The starting design was an antibody Fv set against a DUF2783 domain-containing protein from Pseudomonadota. Its heavy chain held a loop near the target's N-terminus and the start of the following helix, while its light chain lay farther along that helix and reached beyond it. All structures and binding effects described here were computed, and none was measured.

Target sequence: MSTLILTPNIPNGDDFYEKLLNAHEGLSKEQSDALNARLILVLSNHIGDMNILEQALDAAKTAGQAS

Starting Fv: VH: EVHLVESGGALVKPGGSLKLSCAASGFKYRNTSRSWVRQTPDKRLEWVATIRGSDSNTYYPDSVKGQFTISRDNAKNTLYLQMSSLKSEDTAMYYCSINYLFTLLYWGQGTSVTVSS VL: DVLMTQTPLSLPVSLGDQASISCKSSQSLLRSKRFSFVEWYLQKPGQSPKLLVYKIFFRFSGVPDRFSGSGSGTDFTLKISRVEAEDLGTYYCFQYLGSNLAFGGGTKLEIK

Modelled complex:
């Protein structure tokens, strides 16, 4: 069974994150939300592994819970 | 296992100079952003320098700009902090960090710098 | 430079209490209207600071779910729902805006 990688796995990750922030520059909140939604689907399609995608959804749900 | 080991801390007189080192091992990437953070005797944490991984640009707060210089040797996986014109307010424990996605992810144990006459 | 104002400076508690620590920035920490680089660190006595919560909300690996972060813009909060002995120490908020990094003044969580 494939396992989601949660440790550092992006070479030059700060550069990527800066590029992500720059892609949002000048956008409204609605445009920014749409960009993130499209990016999630583009990346998920590239990953192409249902076990990893399910683990990613679970990780995202757990991390977002406030209580 | 990620390890950061700072060294070079010493007792110095005001106006003196000192060069700190931080040897890193066990982290997947060598060419990532790194920072120096100091903790003063009153336990406040104060950022003092960052070197970016991609372009090696350096950044400093106004309080130490022109006084401190961050540099690194990627072949040795070692970070440096050159300090000059030291003042009593520079007395602190100096930590280095490995930065990832703009987070100070791993910290060393620190090296102590004392500036007094 | 961005100032981070952390309150309270000292937070005496009994074990099992809820604890809440506030951090306010001198300017908005929203980058590109979506992202804020706000972290919380815990420094236990005799140790270096260690990452607790990153990007406002996300617990670092091994951090119990009794810790939660919240906030946006200028106001950020760390809550501990039931304080345990291993939670004692000094908590620091932290921000990364552009090329500027700054810590709050710290909150010492200690037994009454």

Residues are numbered sequentially along each chain, without an antibody numbering scheme. Heavy F27, Y29 and Y100 gathered around the target loop from P8 to P11. Heavy S33 and the backbone of heavy L101 and F102 hydrogen-bonded to target D14, and heavy R52 formed salt bridges with target D15 and E18. Light F35 and F37 covered the helical surface around target Y17 and L21. Each variant was made from the best design so far, called the parent sequence.

With heavy R52->G, predicted binding became far weaker. This CDR-H2 arginine had paired with target D15 and E18, and without it the Fv could no longer be placed reliably. Glycine offers neither charge nor reach, so the likely cost was leaving that acidic patch without its partner.

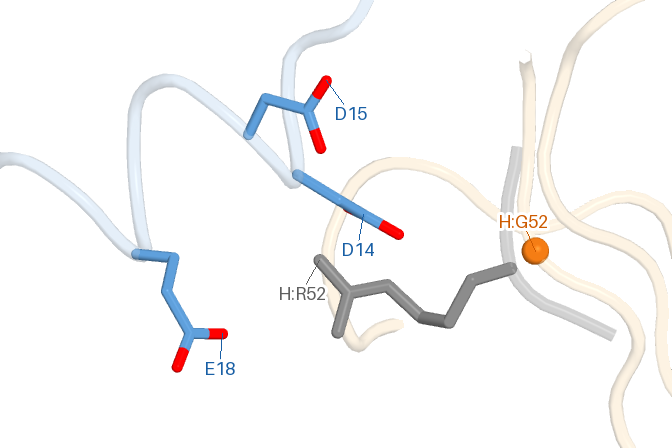
Heavy R52->G laid onto the parent's pose near target D14, D15 and E18, with the old side chain gray, the new one orange and target residues blue, as in all the close-ups. These views use one predicted model apiece and draw its polar contacts as dashes; the description keeps to bonds found in a majority of the models.

Consider heavy Y29->F/light F35->Y. Predicted affinity rose, and this variant became the parent sequence. In CDR-H1, heavy F29 gave up the tyrosine's hydrogen bond to the backbone of target N9 but added P8 to its contacts with N9, I10 and P11. In CDR-L1, light Y35 lost contact with target Y17 and L20, stayed against L21 and H24, and gained hydrogen bonds to H24 and N36. A plain ring suits a proline-rich loop and a hydroxyl suits polar neighbours, but either replacement could have supplied the gain.

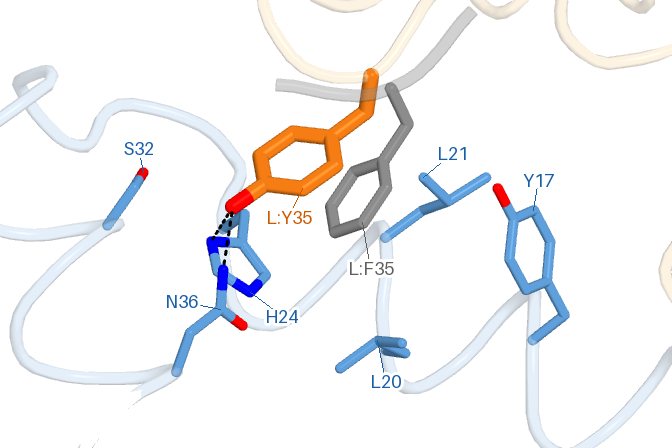
Light F35->Y among target Y17, L20, L21, H24, S32 and N36.

Next came heavy F27->R/Y100->N, for which modelled binding fell sharply. Heavy F27 had rested on target P8, while heavy Y100 in CDR-H3 had lain against P8 and I10 and hydrogen-bonded to the backbone of N9 and I10. No dependable pose remained. Removing both rings probably stripped the loop of its nonpolar cover, though their shares of the loss could not be separated.

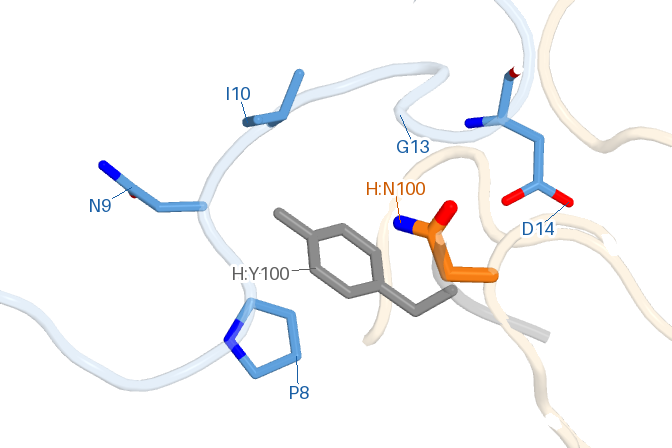
Heavy Y100->N laid onto the parent's pose beside target P8, N9, I10, G13 and D14.

Owing to heavy R52->T/light Y96->I, the complex was predicted to weaken greatly. Heavy R52 had been bridging to target E18, which light Y96 in CDR-L3 only grazed. Neither new residue kept a steady contact, and heavy L101 came away from target Y17. The missing salt bridge fitted the glycine result, although the light replacement may also have contributed.

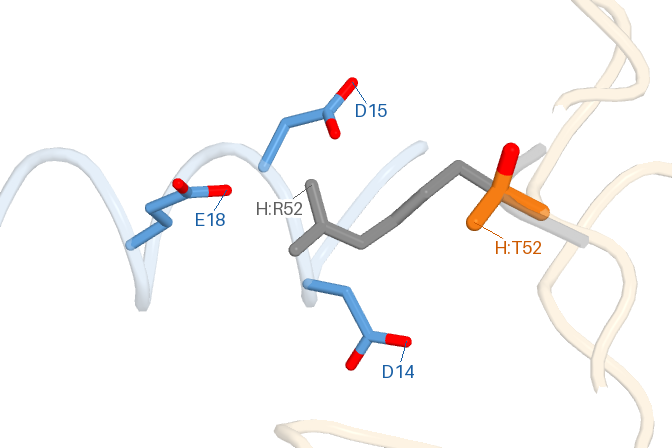
Heavy R52->T near target D14, D15 and E18.

Take light Y96->R alone. Predicted affinity was far lower. An arginine near target E18 might have been expected to pair with it, yet it found no lasting partner, and the one new contact was a hydrogen bond from light K55 to target Y17. The contacts did not explain so large a loss. The tyrosine may have helped support the neighbouring binding loops.

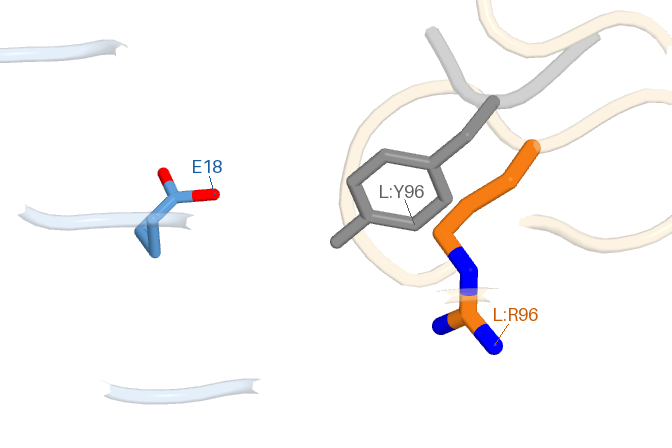
Light Y96->R with target E18.

For heavy S54->N, computed binding held about level, and the parent sequence was kept. The CDR-H2 serine had hydrogen-bonded to target D15, whereas the asparagine leaned against target N12. Light Y35 also lost its bond to target N36. Either small polar residue appeared acceptable at heavy 54.

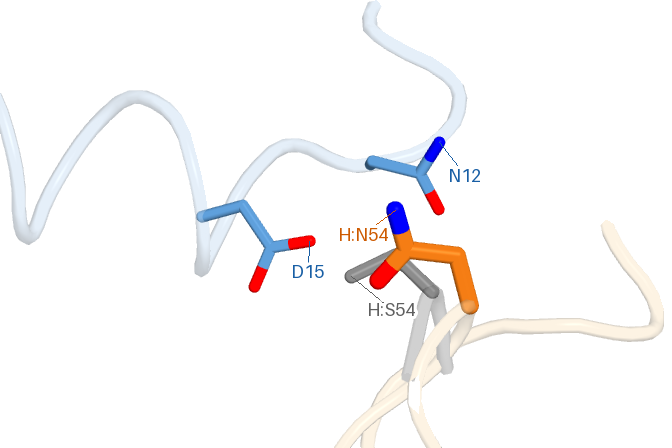
Heavy S54->N beside target N12 and D15.

Owing to heavy Y100->M, the modelled complex was much weaker. The tyrosine's contacts with target P8 and I10 and its bonds to the loop backbone gave way to an uncertain placement of the Fv. Methionine is nonpolar but has neither a flat ring nor a hydroxyl, so hydrophobicity alone seemed insufficient here.

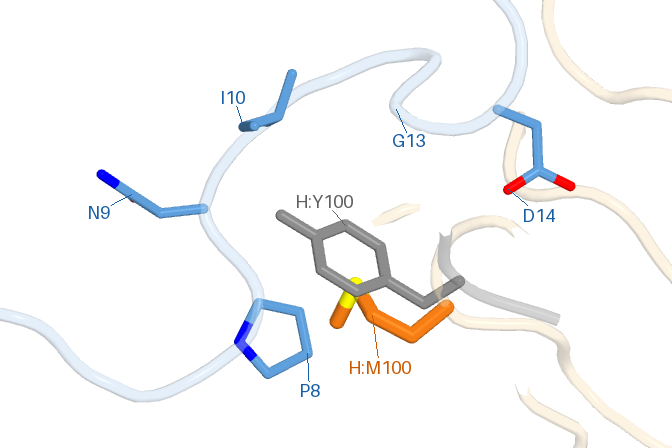
Heavy Y100->M laid onto the parent's pose near target P8, N9, I10, G13 and D14.

Consider heavy F27->W/Y100->F. Predicted affinity dropped steeply, again with no trustworthy pose. Both positions stayed aromatic, but heavy 100 lost the hydroxyl that could bond to the backbone of target N9 and I10. All three substitutes tried there lacked that ring-mounted hydroxyl, which suggested it mattered. However, the bulkier tryptophan beside target P8 could also have done harm.

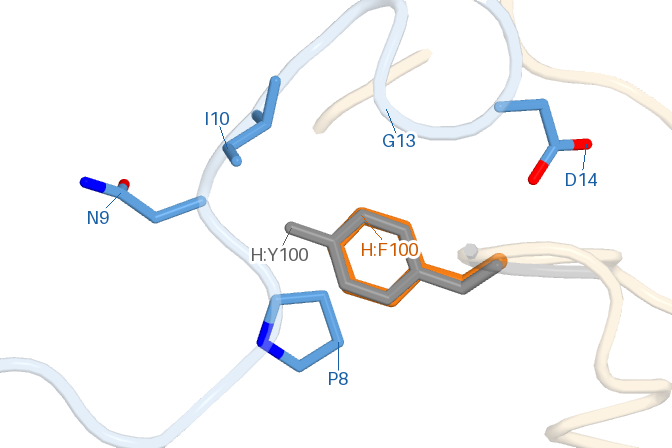
Heavy Y100->F with target P8, N9, I10, G13 and D14.

The next replacement was heavy T32->D, and predicted binding improved. The CDR-H1 threonine had made no steady contact, whereas the aspartate hydrogen-bonded to the backbone of target N12, just ahead of the helix. Backbone NH groups near the start of a helix are often free to meet a carboxylate, which may explain why an acid suited this spot despite the acidic target residues nearby. The replacement was carried forward.

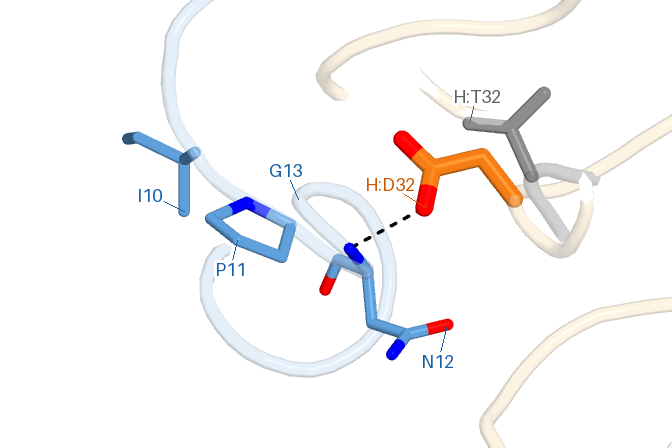
Heavy T32->D beside target I10, P11, N12 and G13.

With light K33->N, the complex was predicted to stay much as before, so the lysine was retained. Neither residue at this CDR-L1 position engaged the target steadily. Light K55 slipped off target Y17 without apparent cost.

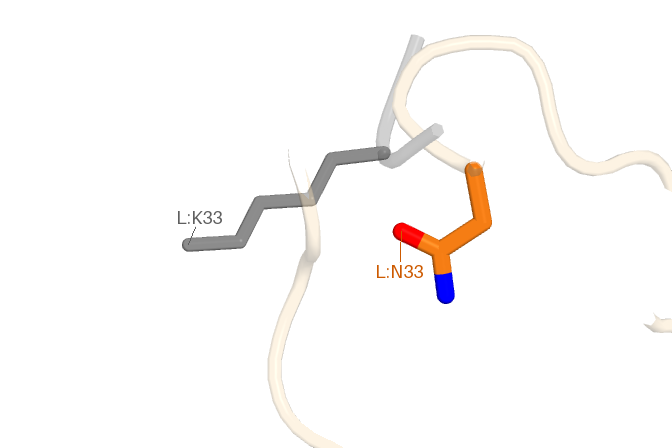
Light K33->N, with no target residue close enough to be drawn.

Take heavy F29->W. Modelled affinity was essentially unchanged, and the phenylalanine stayed. Tryptophan covered the same stretch of target, P8 through P11, while heavy K28 gained a bond to the backbone of target P8 and light R34 touched target S32. The site evidently had room for a larger ring but offered little reward for it.

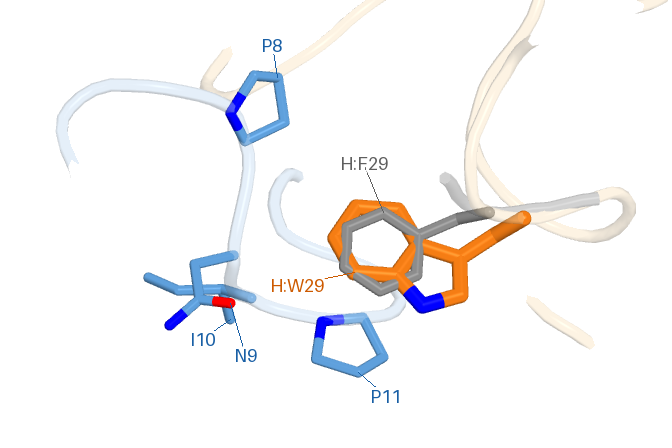
Heavy F29->W against target P8, N9, I10 and P11.

Then came heavy D32->A/light Y35->P, under which predicted binding held and the parent sequence stood. The alanine lost the bond to the backbone of target N12. The proline lost the bond to target N36 but lay against L21 and H24. Elsewhere, light S32 and the backbone of light K33 gained bonds to target E25, and light R34 moved from target K29 to L21. These adjustments in CDR-L1 may have offset the losses, so neither original side chain looked indispensable.

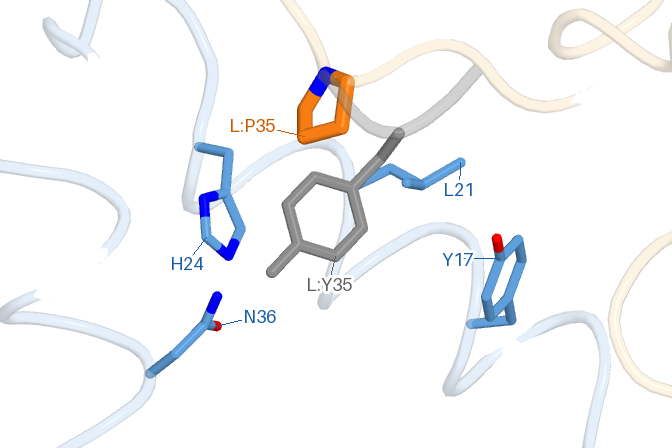
Light Y35->P near target Y17, L21, H24 and N36.

Owing to heavy F29->I/light K55->V, the computed complex weakened severely. The isoleucine reached only target P8 and N9, giving up I10 and P11, and the valine in CDR-L2 lost the lysine's contact with target Y17. The pose shifted: heavy R30 and N31 took up target N12, while heavy K28, D32 and L101 lost their holds on target N9, N12 and Y17, respectively. Poorer cover of the loop was a plausible cause, but neither replacement was tested alone.

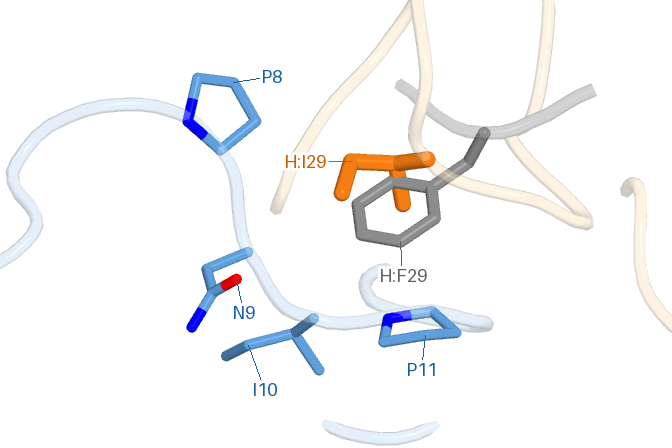
Heavy F29->I with target P8, N9, I10 and P11.

Consider heavy F102->Y. Predicted affinity was lower. This CDR-H3 phenylalanine had lain across target D14, Y17, E18 and L21. Tyrosine kept the backbone bond to D14 and the contacts with D14 and Y17, but traded close contact with E18 and L21 for a hydrogen bond to E18. Heavy L101 also left target Y17. New polar bonds, including one from heavy S54 to target D15, apparently could not repay the lost nonpolar fit.

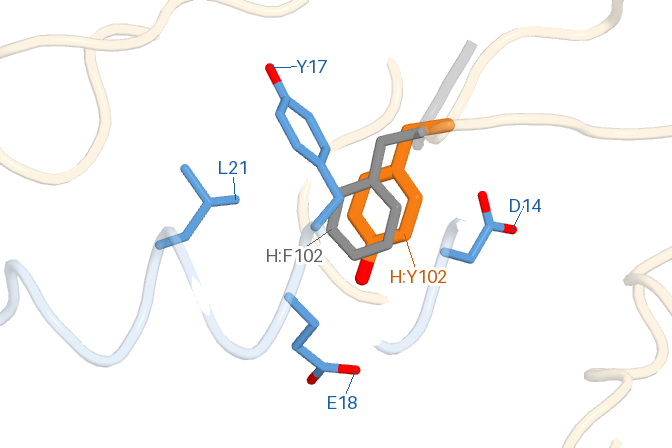
Heavy F102->Y against target D14, Y17, E18 and L21.

For light R34->V, modelled binding improved, and the valine entered the parent sequence. The CDR-L1 arginine had bonded to the backbone of target L27 but also pressed against K29, a like charge. Valine instead settled on target S32. Around it, light R31 gained a salt bridge to target E25, light K33 met target K29, and light Y35 reached target L20. A compact, neutral residue probably eased repulsion and let the loop seat better.

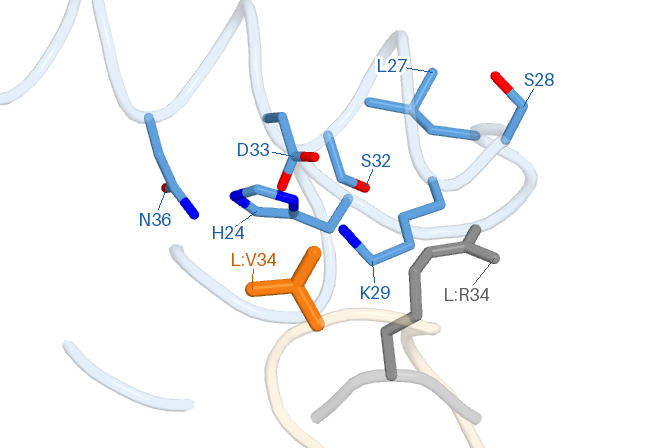
Light R34->V among target H24, L27, S28, K29, S32, D33 and N36.

With heavy D32->R, the complex was predicted to be far weaker. The bond to the backbone of target N12 disappeared, arginine made no stable contact in its place, and heavy F102 lost touch with target L21. Since alanine had been tolerated here, albeit alongside another replacement, the missing bond was probably only part of the cause. A long, positive side chain likely fitted poorly at the start of the helix.

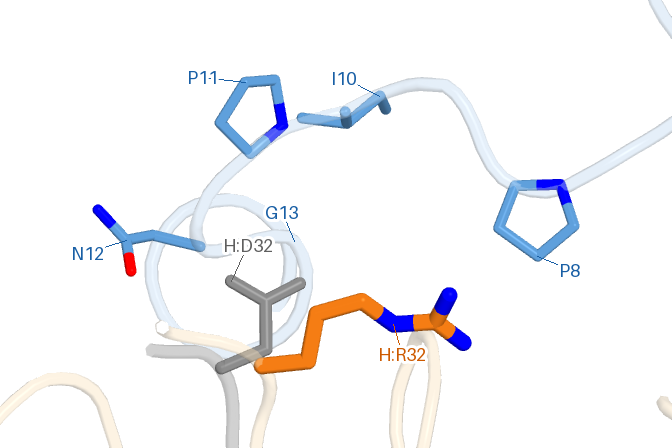
Heavy D32->R near target P8, I10, P11, N12 and G13.

The best design overall carried heavy Y29->F/T32->D and light R34->V/F35->Y. It was predicted to bind far better than the starting Fv, with a confidently modelled interface.

Final Fv: VH: EVHLVESGGALVKPGGSLKLSCAASGFKFRNDSRSWVRQTPDKRLEWVATIRGSDSNTYYPDSVKGQFTISRDNAKNTLYLQMSSLKSEDTAMYYCSINYLFTLLYWGQGTSVTVSS VL: DVLMTQTPLSLPVSLGDQASISCKSSQSLLRSKVYSFVEWYLQKPGQSPKLLVYKIFFRFSGVPDRFSGSGSGTDFTLKISRVEAEDLGTYYCFQYLGSNLAFGGGTKLEIK

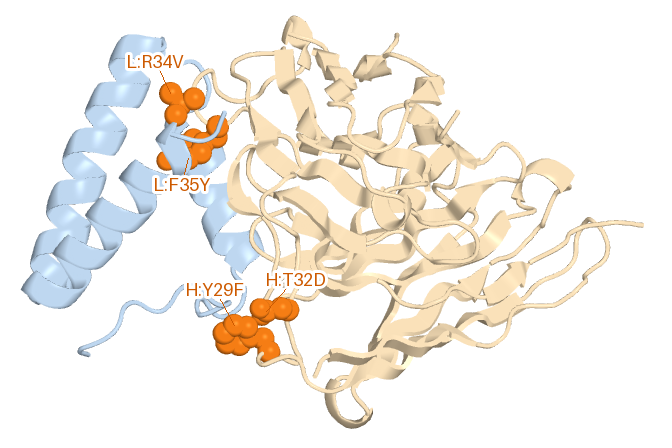
The whole final complex, with the target pale blue, the binder pale orange and the side chains that differ from the start as orange spheres.

Taken together, the predictions favored aromatic cover for the target loop from P8 to P11: tyrosine at heavy 100, able to bond to the loop backbone, and phenylalanine or tryptophan at heavy 29. Heavy F27 completed that cover, though it was never replaced alone. At the start of the helix, they favored aspartate at heavy 32 for the backbone of target N12, arginine at heavy 52 for target E18, and a plain phenyl ring at heavy 102 across target Y17 and L21. Target D14 remained held by heavy S33 and the CDR-H3 backbone.

On the light side, they favored a small, neutral residue at 34 and keeping tyrosine at 96. Tyrosine at light 35 fitted between target L21, H24 and N36 but appeared replaceable, and light 33 and heavy 54 each tolerated asparagine. The predictions argued against removing heavy Y100 or R52, adding a hydroxyl at heavy 102, and placing arginine at heavy 32, light 34 or light 96, however inviting the target's acidic surface looked.